# Substitutions in an antibody Fv against a bacterial glutaredoxin domain

The starting design is an antibody Fv that sits on its target, a bacterial glutaredoxin domain-containing protein, mainly through its heavy-chain loops. All structures and binding outcomes here come from computation, not experiment.

Starting design: VH: QVQLVESGGGVVRPGRSLRLSCAASGFTFSSHDMNWVRQAPGKGLEWVAYIKYGGSRKYYRDSVKGRFTISRDDSKNTLYLQMNSLRTEDTAVYYCAREPPEKNSKVSVFWAMDVWGLGTTVTVSS VL: DIVMTQSPLSLSVTPGEPASISCRSSQSYLDDDGGMILDWYLQKPGHSPQLLIYLISNRFSGVPDRFSGSGSGTEYTLKISRVEAEDVGVYYCMQSSQLPPTFGQGTKLEIK

Target: MTDGNTGTTVVYWRKMCGFCARLLGELEQAGVDVELRDIWEDPEAAALSARERGGRDGPTVVLPDGRAITNPPPDALIAHLTAGS

Modelled complex:
């Protein structure tokens, strides 16, 4: 894990993913900005997401410090991202 | 003011072709995934085809694969459905439908259709 | 394909009374990638369909709060707490957790 991507939360998502839809909807309602990578369109994003989640379903979230979290609960993620403000 | 208007329906014999158009106005068409949904007379709704914004992905119901082609021209704000080798079971009202959210909501992550066109009627009969 | 089965297929309701429409899927979506995506549409007589509820329970913009959605597993419900004359039409559920997206067969709501 590297510290080269500071200040940006990245969400790896796809269409027809209910966990993705719920997470992104809650992030928008909370006013939390994230960078999106569509794993249906971006082969590098798809490879990263598959590696990070293993066999689990749902979005992969890469925090500003580079940590990857598979399918975090939306309220816990939002609380984490807004606690340092 | 957001509007979708279909055209190109008509009465044709089996085996013939039709091209449906759907004119979009009042929103940024190029940022939305689009669908065709049909409704046979007296029947329920049936999804037909999908196209992603930018046109990079297309999906079809099995009964139309190889016969129908969905496409879009973002410079003309228009969605198309080319229907070849038409069959009597293709008889329906055809709706185009937009998926939410708009561009400022970042992405269309779920297959809900928030704006529907008026419909255009296709009748395939011998 | 996932079959969505609605019940009842038709109901007649006195204005001001509640209504409930069920939608049952042929498969559970709990094990599907990303969980269940289920929406509800209304097609008023002579009109195109309109979105009411998305992601099981979220009311679409402008939809009155007398409409609510719920459910899990294979069983989903649309409720109208007090039916009004403008609620007349055909209600459809739709799943989009697996290709192809599929609709229920529809439930016609009428006023007594």

Numbering is sequential along each chain. Antibody residues are marked heavy or light, and the rest belong to the target.

Heavy Asp33 and heavy Glu99 form salt bridges with target Lys15. CDR-H2 lies across Asp38, Trp40 and Glu41, while CDR-H3 covers a hydrophobic patch of Trp13, Ala21, Leu24 and Leu36. The light chain rests against Met16, Gly18 and Ala21.

## Heavy p.Asn104Arg, light p.Asp32Ser and light p.Asn58Lys

This mutant changes CDR-H3, CDR-L1 and CDR-L2, and its predicted affinity is higher, so all three substitutions are carried forward. None of the old residues holds a steady contact, and among the new ones only heavy Arg104 grazes Leu36. Elsewhere, heavy Tyr50 moves from Lys15 to Met16, and heavy Ser56 takes over from heavy Arg57 in hydrogen-bonding the Trp40 backbone. The contacts single out no cause.

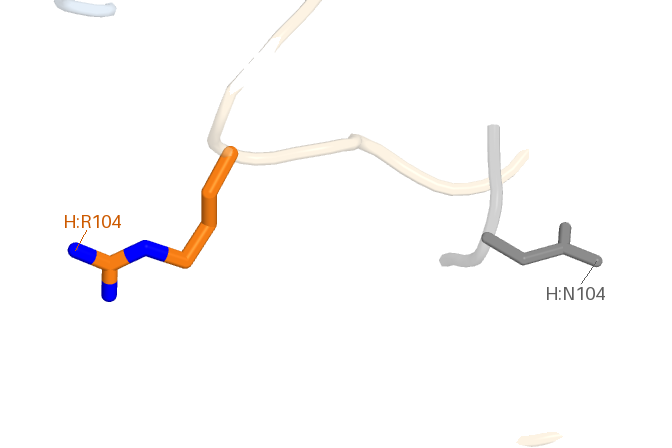
Heavy p.Asn104Arg, with the old side chain (gray) overlaid on the pose of the new (orange) and no target residue (blue in other close-ups) near enough to draw. In every panel, a dashed line is a polar contact in that particular model; some don't hold up in repeat predictions, and the text doesn't count them.

## Heavy p.Tyr50Arg

Arginine at this CDR-H2 position lowers predicted affinity, and the tyrosine stays. Its ring lies against Met16 and Trp40, whereas the arginine presses on Lys15. Trading nonpolar packing for adjacent positive charges probably explains the loss.

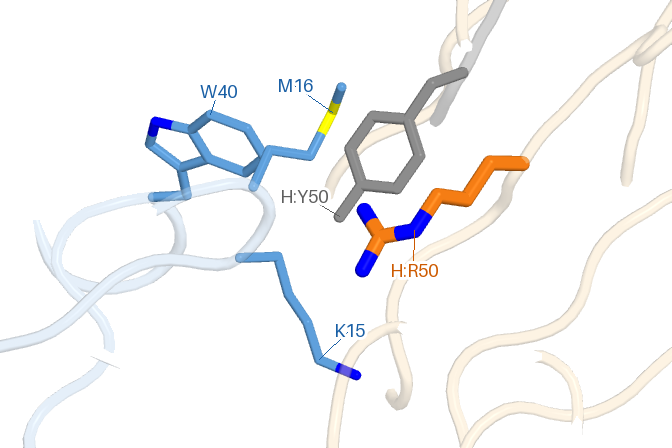
Heavy p.Tyr50Arg beside target Lys15, Met16 and Trp40.

## Heavy p.Lys52Ser, heavy p.Glu99Asp and light p.Lys58Asn

Together these give lower predicted affinity than the best design so far. Heavy Lys52 pairs with Asp38 and leans on Trp40 and Glu41; serine only brushes Glu41, and the pose shifts. Heavy Asp99 still reaches Lys15, and light position 58 stays out of contact. I suspect the lost Asp38 salt bridge, though this mutant does not isolate it.

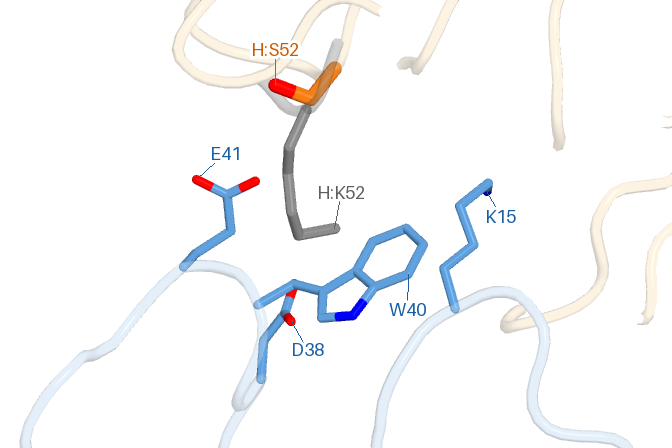
Heavy p.Lys52Ser with target Lys15, Asp38, Trp40 and Glu41.

## Heavy p.Glu102Tyr, light p.Ser32Asp and light p.Leu99Ala

Predicted affinity falls with this trio, which is dropped. In CDR-H3, heavy Tyr102 keeps the packing against Trp13 and hydrogen-bonds the Leu36 backbone, but gives up glutamate's salt bridge to Lys15. In CDR-L3, light Ala99 retains Met16 but no longer reaches Trp40. Light Asp32 just skims Phe19. Either lost contact could matter.

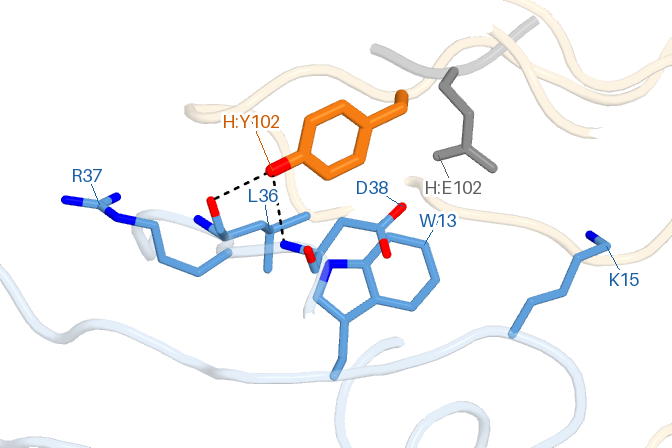
Heavy p.Glu102Tyr among target Trp13, Lys15, Leu36 and Asp38.

## Heavy p.Arg57Lys

Exchanging these basic residues in CDR-H2 leaves predicted affinity about the same, so arginine remains. Both lie against Trp40, suggesting that a long side chain serves here without needing the guanidinium group.

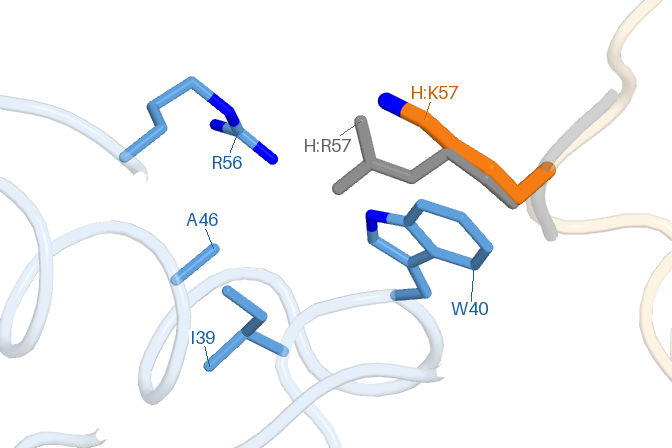
Heavy p.Arg57Lys near target Ile39, Trp40, Ala46 and Arg56.

## Heavy p.Lys52His

With histidine here, predicted affinity is lower, and lysine is kept. Packing against Trp40 and Glu41 survives, but the Asp38 salt bridge becomes a hydrogen bond. Histidine is mostly neutral, so the charge pair seems worth having even at the price of a lysine close to target Lys15.

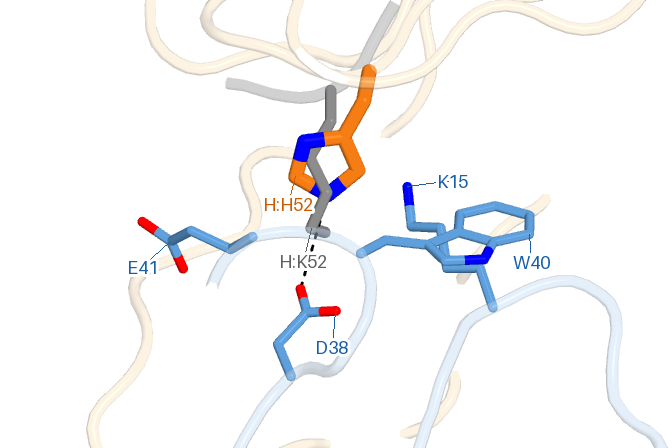
Heavy p.Lys52His with target Lys15, Asp38, Trp40 and Glu41.

## Heavy p.Lys52Gly and heavy p.Val107Leu

This pair has far lower predicted affinity and is discarded. Glycine removes every contact the lysine makes, and may also loosen CDR-H2. In CDR-H3, heavy Leu107 meets Leu36 in place of Leu24, and heavy Trp111 loses Leu24 too. Disturbing both loops may account for the size of the drop.

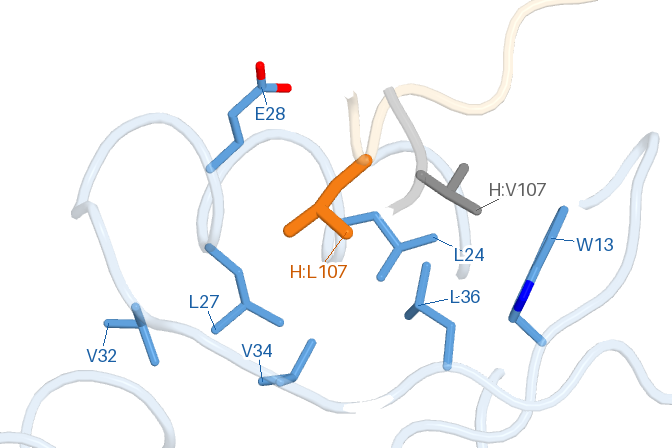
Heavy p.Val107Leu among target Trp13, Leu24, Glu28 and Leu36.

## Heavy p.Asp33Ile

Isoleucine in CDR-H1 yields lower predicted affinity, so aspartate stays. The new side chain touches Lys15 but cannot replace the salt bridge, and the pose shifts. A lysine enclosed by the antibody presumably needs its charge compensated.

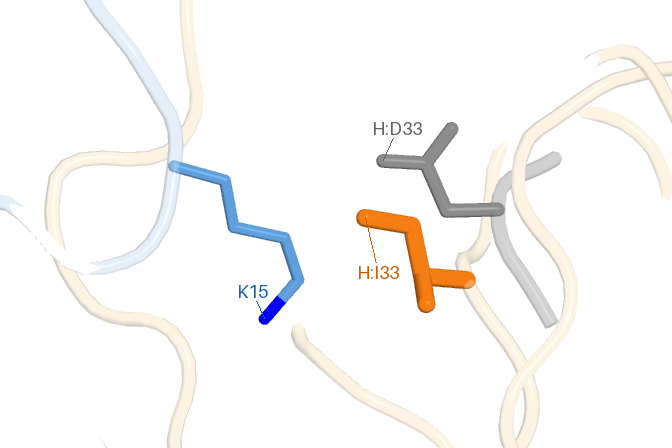
Heavy p.Asp33Ile next to target Lys15.

## Heavy p.Tyr53Lys, heavy p.Glu102Leu and light p.Gly35Asp

Predicted affinity is much lower for this mutant, and none of it is kept. Heavy Lys53 hardly reaches Glu41, where the tyrosine rests. Heavy Leu102 fits against Trp13 and Leu36 but abandons the Lys15 salt bridge. Light Asp35 turns glancing contacts into a salt bridge with Arg22 and a backbone hydrogen bond with Gly18, apparently too little to compensate.

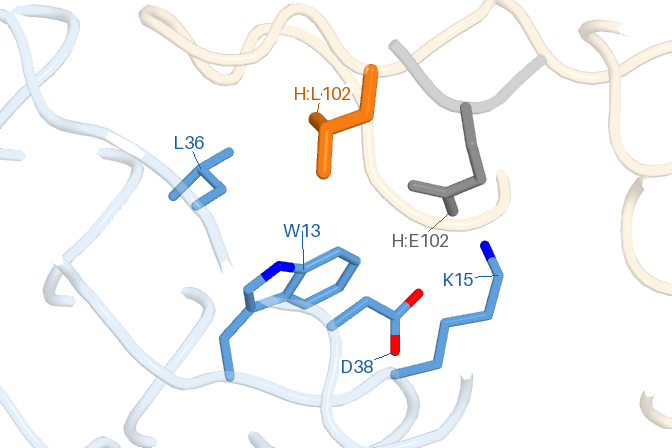
Heavy p.Glu102Leu with target Trp13, Lys15, Leu36 and Asp38.

## Heavy p.Arg57Tyr, heavy p.Trp111Glu and light p.Leu30Asn

These substitutions leave predicted affinity essentially unchanged, and the best design so far stands. Heavy Tyr57 still covers Trp40, and light position 30 makes no lasting contact either way. Heavy Trp111 spans Trp13, Lys15, Ala21 and Leu24; glutamate keeps only Lys15 and adds a hydrogen bond to the Met16 backbone. Polar gains may offset lost packing, although the accompanying substitutions could mask a cost.

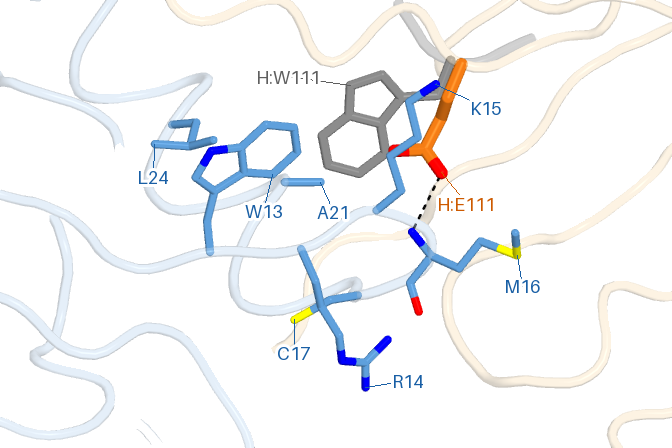
Heavy p.Trp111Glu among target Trp13, Lys15, Met16, Ala21 and Leu24.

## Heavy p.Tyr59Phe

Removing this CDR-H2 hydroxyl lowers predicted affinity, and the mutant is set aside. Both rings contact Trp40, so the local packing offers no explanation. The cost may be indirect, since heavy Glu102 loses its Lys15 salt bridge and heavy Ser56 switches from the Trp40 backbone to Glu41.

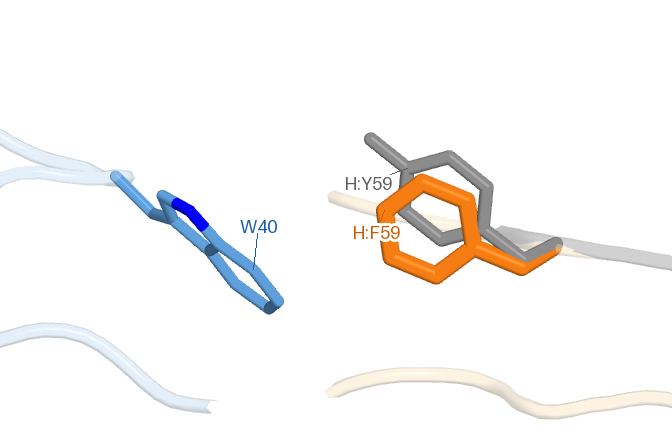
Heavy p.Tyr59Phe beside target Trp40, with the old binder overlaid on the new pose.

## Heavy p.Ser56Gly, heavy p.Arg57Ser and heavy p.Trp111Thr

Shrinking all three side chains gives lower predicted affinity, so the originals remain. Heavy Gly56 loses the hydrogen bond to the Trp40 backbone, and heavy Ser57 leaves Trp40 to bond with Glu41. Heavy Thr111 touches only Met16. The pose shifts, plausibly because its hold on both Trp40 and the hydrophobic patch is reduced.

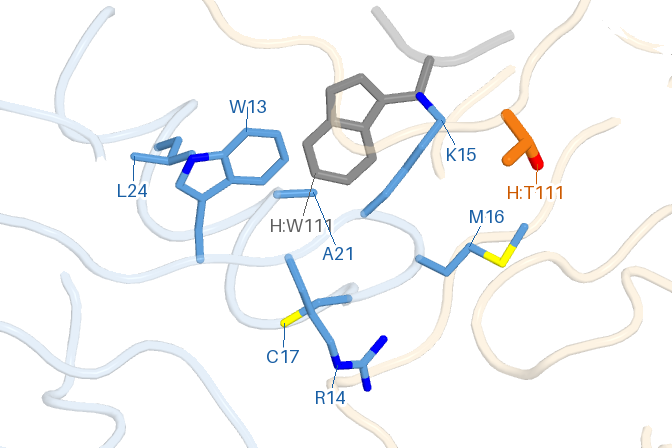
Heavy p.Trp111Thr among target Trp13, Lys15, Met16, Ala21 and Leu24.

## Light p.Tyr29His

Predicted affinity drops with histidine at this CDR-L1 position, and tyrosine is retained. Neither residue engages the target steadily, so the contacts do not explain it. The tyrosine might help shape its loop.

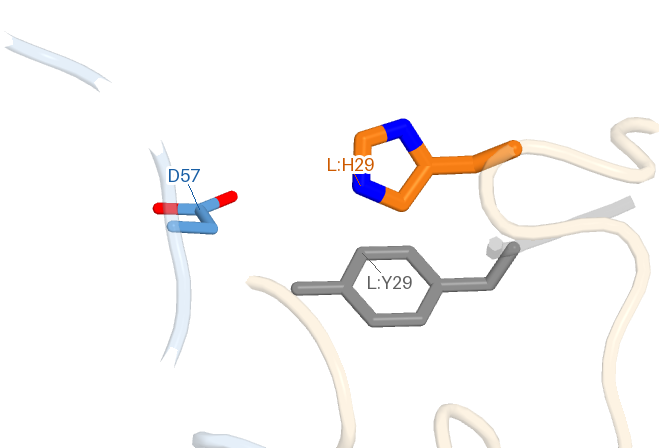
Light p.Tyr29His and target Asp57, with the old binder overlaid on the new pose.

## Heavy p.Tyr59Glu

Glutamate here raises predicted affinity, making this the best design so far. It only grazes Trp40, against which the tyrosine packs, and heavy Glu102 loses its salt bridge to Lys15. Neither change explains a gain. An acid may suit the basic residues of CDR-H2, but that is conjecture.

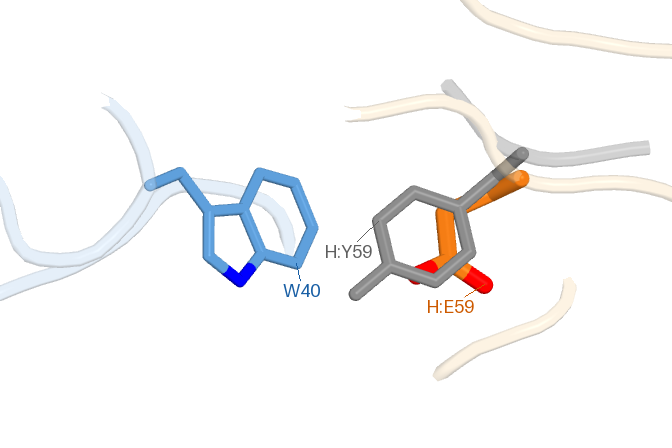
Heavy p.Tyr59Glu beside target Trp40.

## Heavy p.Tyr50Asn, light p.Tyr29Phe and light p.Asp33Glu

This combination comes out lower in predicted affinity and is not adopted. Heavy Asn50 hydrogen-bonds Lys15 and keeps Met16 but loses Trp40. Light Glu33 gives up aspartate's salt bridge and hydrogen bond with Arg22 to lie against Phe19 and Asn71. Light Phe29 stays off the target. The losses at Trp40 and Arg22 are both plausible causes.

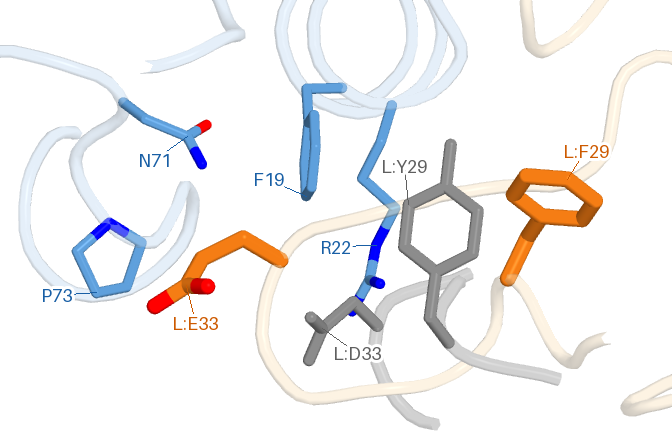
Light p.Asp33Glu and light p.Tyr29Phe with target Phe19, Arg22, Asn71 and Pro73.

## Heavy p.Tyr53Arg and light p.Leu99Val

Predicted affinity is higher with this pair, and both are carried forward. Heavy Arg53 replaces tyrosine's hydrogen bond to Glu41 with a salt bridge. Light Val99 keeps Met16 and releases Trp40, while heavy Glu59 settles against that tryptophan. The new charge pair is an attractive explanation, but it is not isolated, and the earlier lysine at heavy position 53 forms no such bridge.

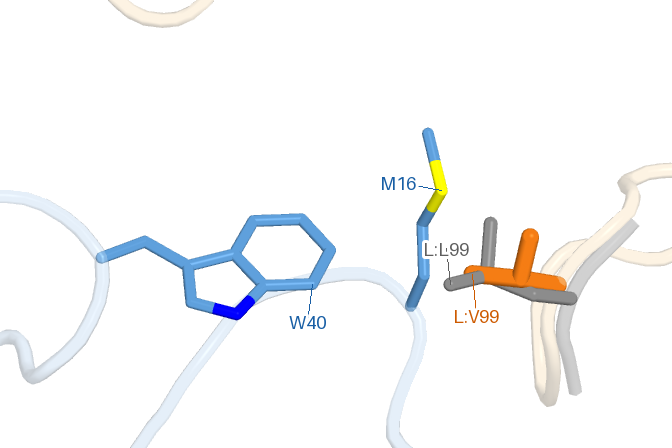
Light p.Leu99Val with target Met16 and Trp40.

## Light p.Ser32Arg and light p.Asp33Pro

Changing these CDR-L1 neighbours makes little difference to predicted affinity, so neither is kept. Unlike serine, light Arg32 reaches Phe19 and Asn71, hydrogen-bonding the latter's backbone. Light Pro33 bonds through its backbone to Arg22, which the aspartate now only brushes. Extra contacts here seem to bring no net benefit.

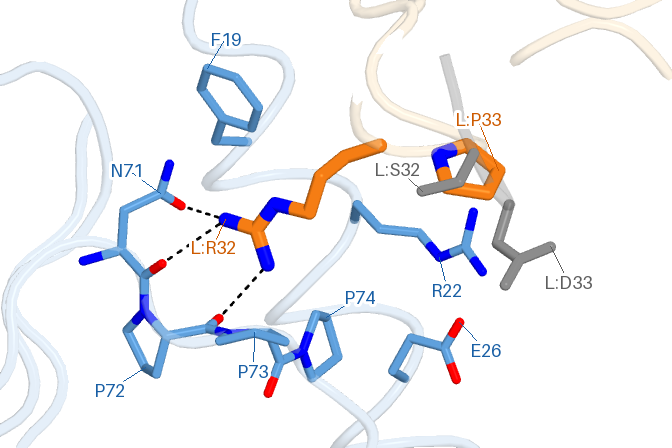
Light p.Ser32Arg and light p.Asp33Pro near target Phe19, Arg22, Glu26 and Asn71.

## Heavy p.Glu59Tyr

Restoring tyrosine makes predicted affinity far lower, so glutamate stays. Both residues lie against Trp40, and again the contacts give no reason. The reversal does support the preference for glutamate in a second background.

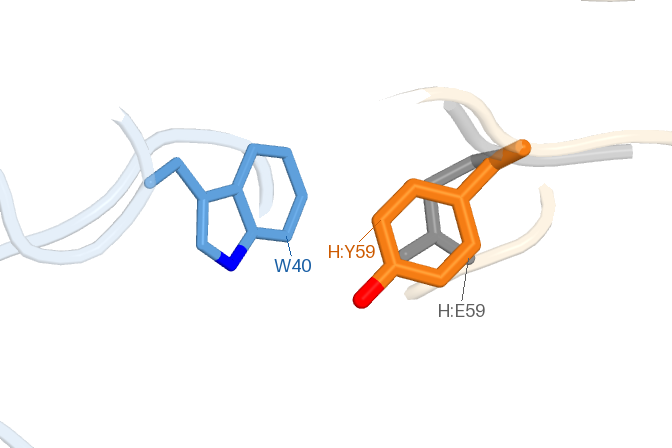
Heavy p.Glu59Tyr beside target Trp40.

## The final design and what the target wants

The best design overall carries heavy p.Tyr53Arg, p.Tyr59Glu and p.Asn104Arg, with light p.Asp32Ser, p.Asn58Lys and p.Leu99Val. Its predicted affinity is far higher than the starting design's, and its interface is modelled with confidence.

Final design: VH: QVQLVESGGGVVRPGRSLRLSCAASGFTFSSHDMNWVRQAPGKGLEWVAYIKRGGSRKEYRDSVKGRFTISRDDSKNTLYLQMNSLRTEDTAVYYCAREPPEKRSKVSVFWAMDVWGLGTTVTVSS VL: DIVMTQSPLSLSVTPGEPASISCRSSQSYLDSDGGMILDWYLQKPGHSPQLLIYLISKRFSGVPDRFSGSGSGTEYTLKISRVEAEDVGVYYCMQSSQVPPTFGQGTKLEIK

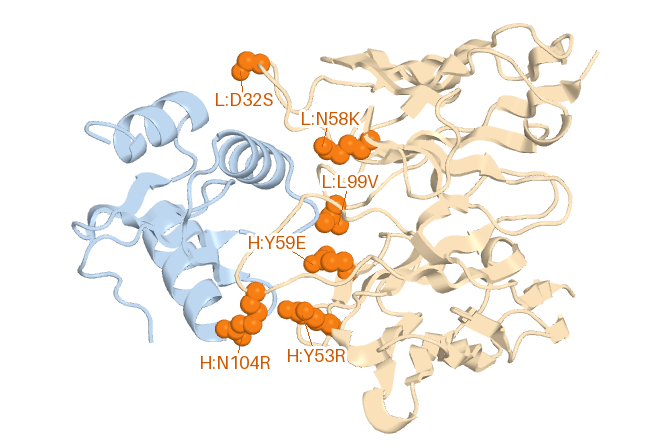
The final complex, with the target pale blue, the binder pale orange and side chains that differ from the start as orange spheres.

The predictions favor complementary charges: acids at heavy 33 and 99 for target Lys15, lysine at heavy 52 for Asp38, and probably arginine at heavy 53 for Glu41. Around Met16 and Trp40 they favor tyrosine at heavy 50, glutamate over an aromatic ring at heavy 59, and, less certainly, a hydrogen-bonding serine at heavy 56 and valine at light 99. Heavy 57 accepts several large side chains.

Heavy Val107, heavy Val109 and heavy Trp111 cover the hydrophobic patch, although glutamate is tolerated at heavy 111 in one combination. The predictions argue against adding positive charge beside Lys15, removing the charge at heavy 33 or 52, or assuming that a residue without target contacts, such as light Tyr29, is free to change.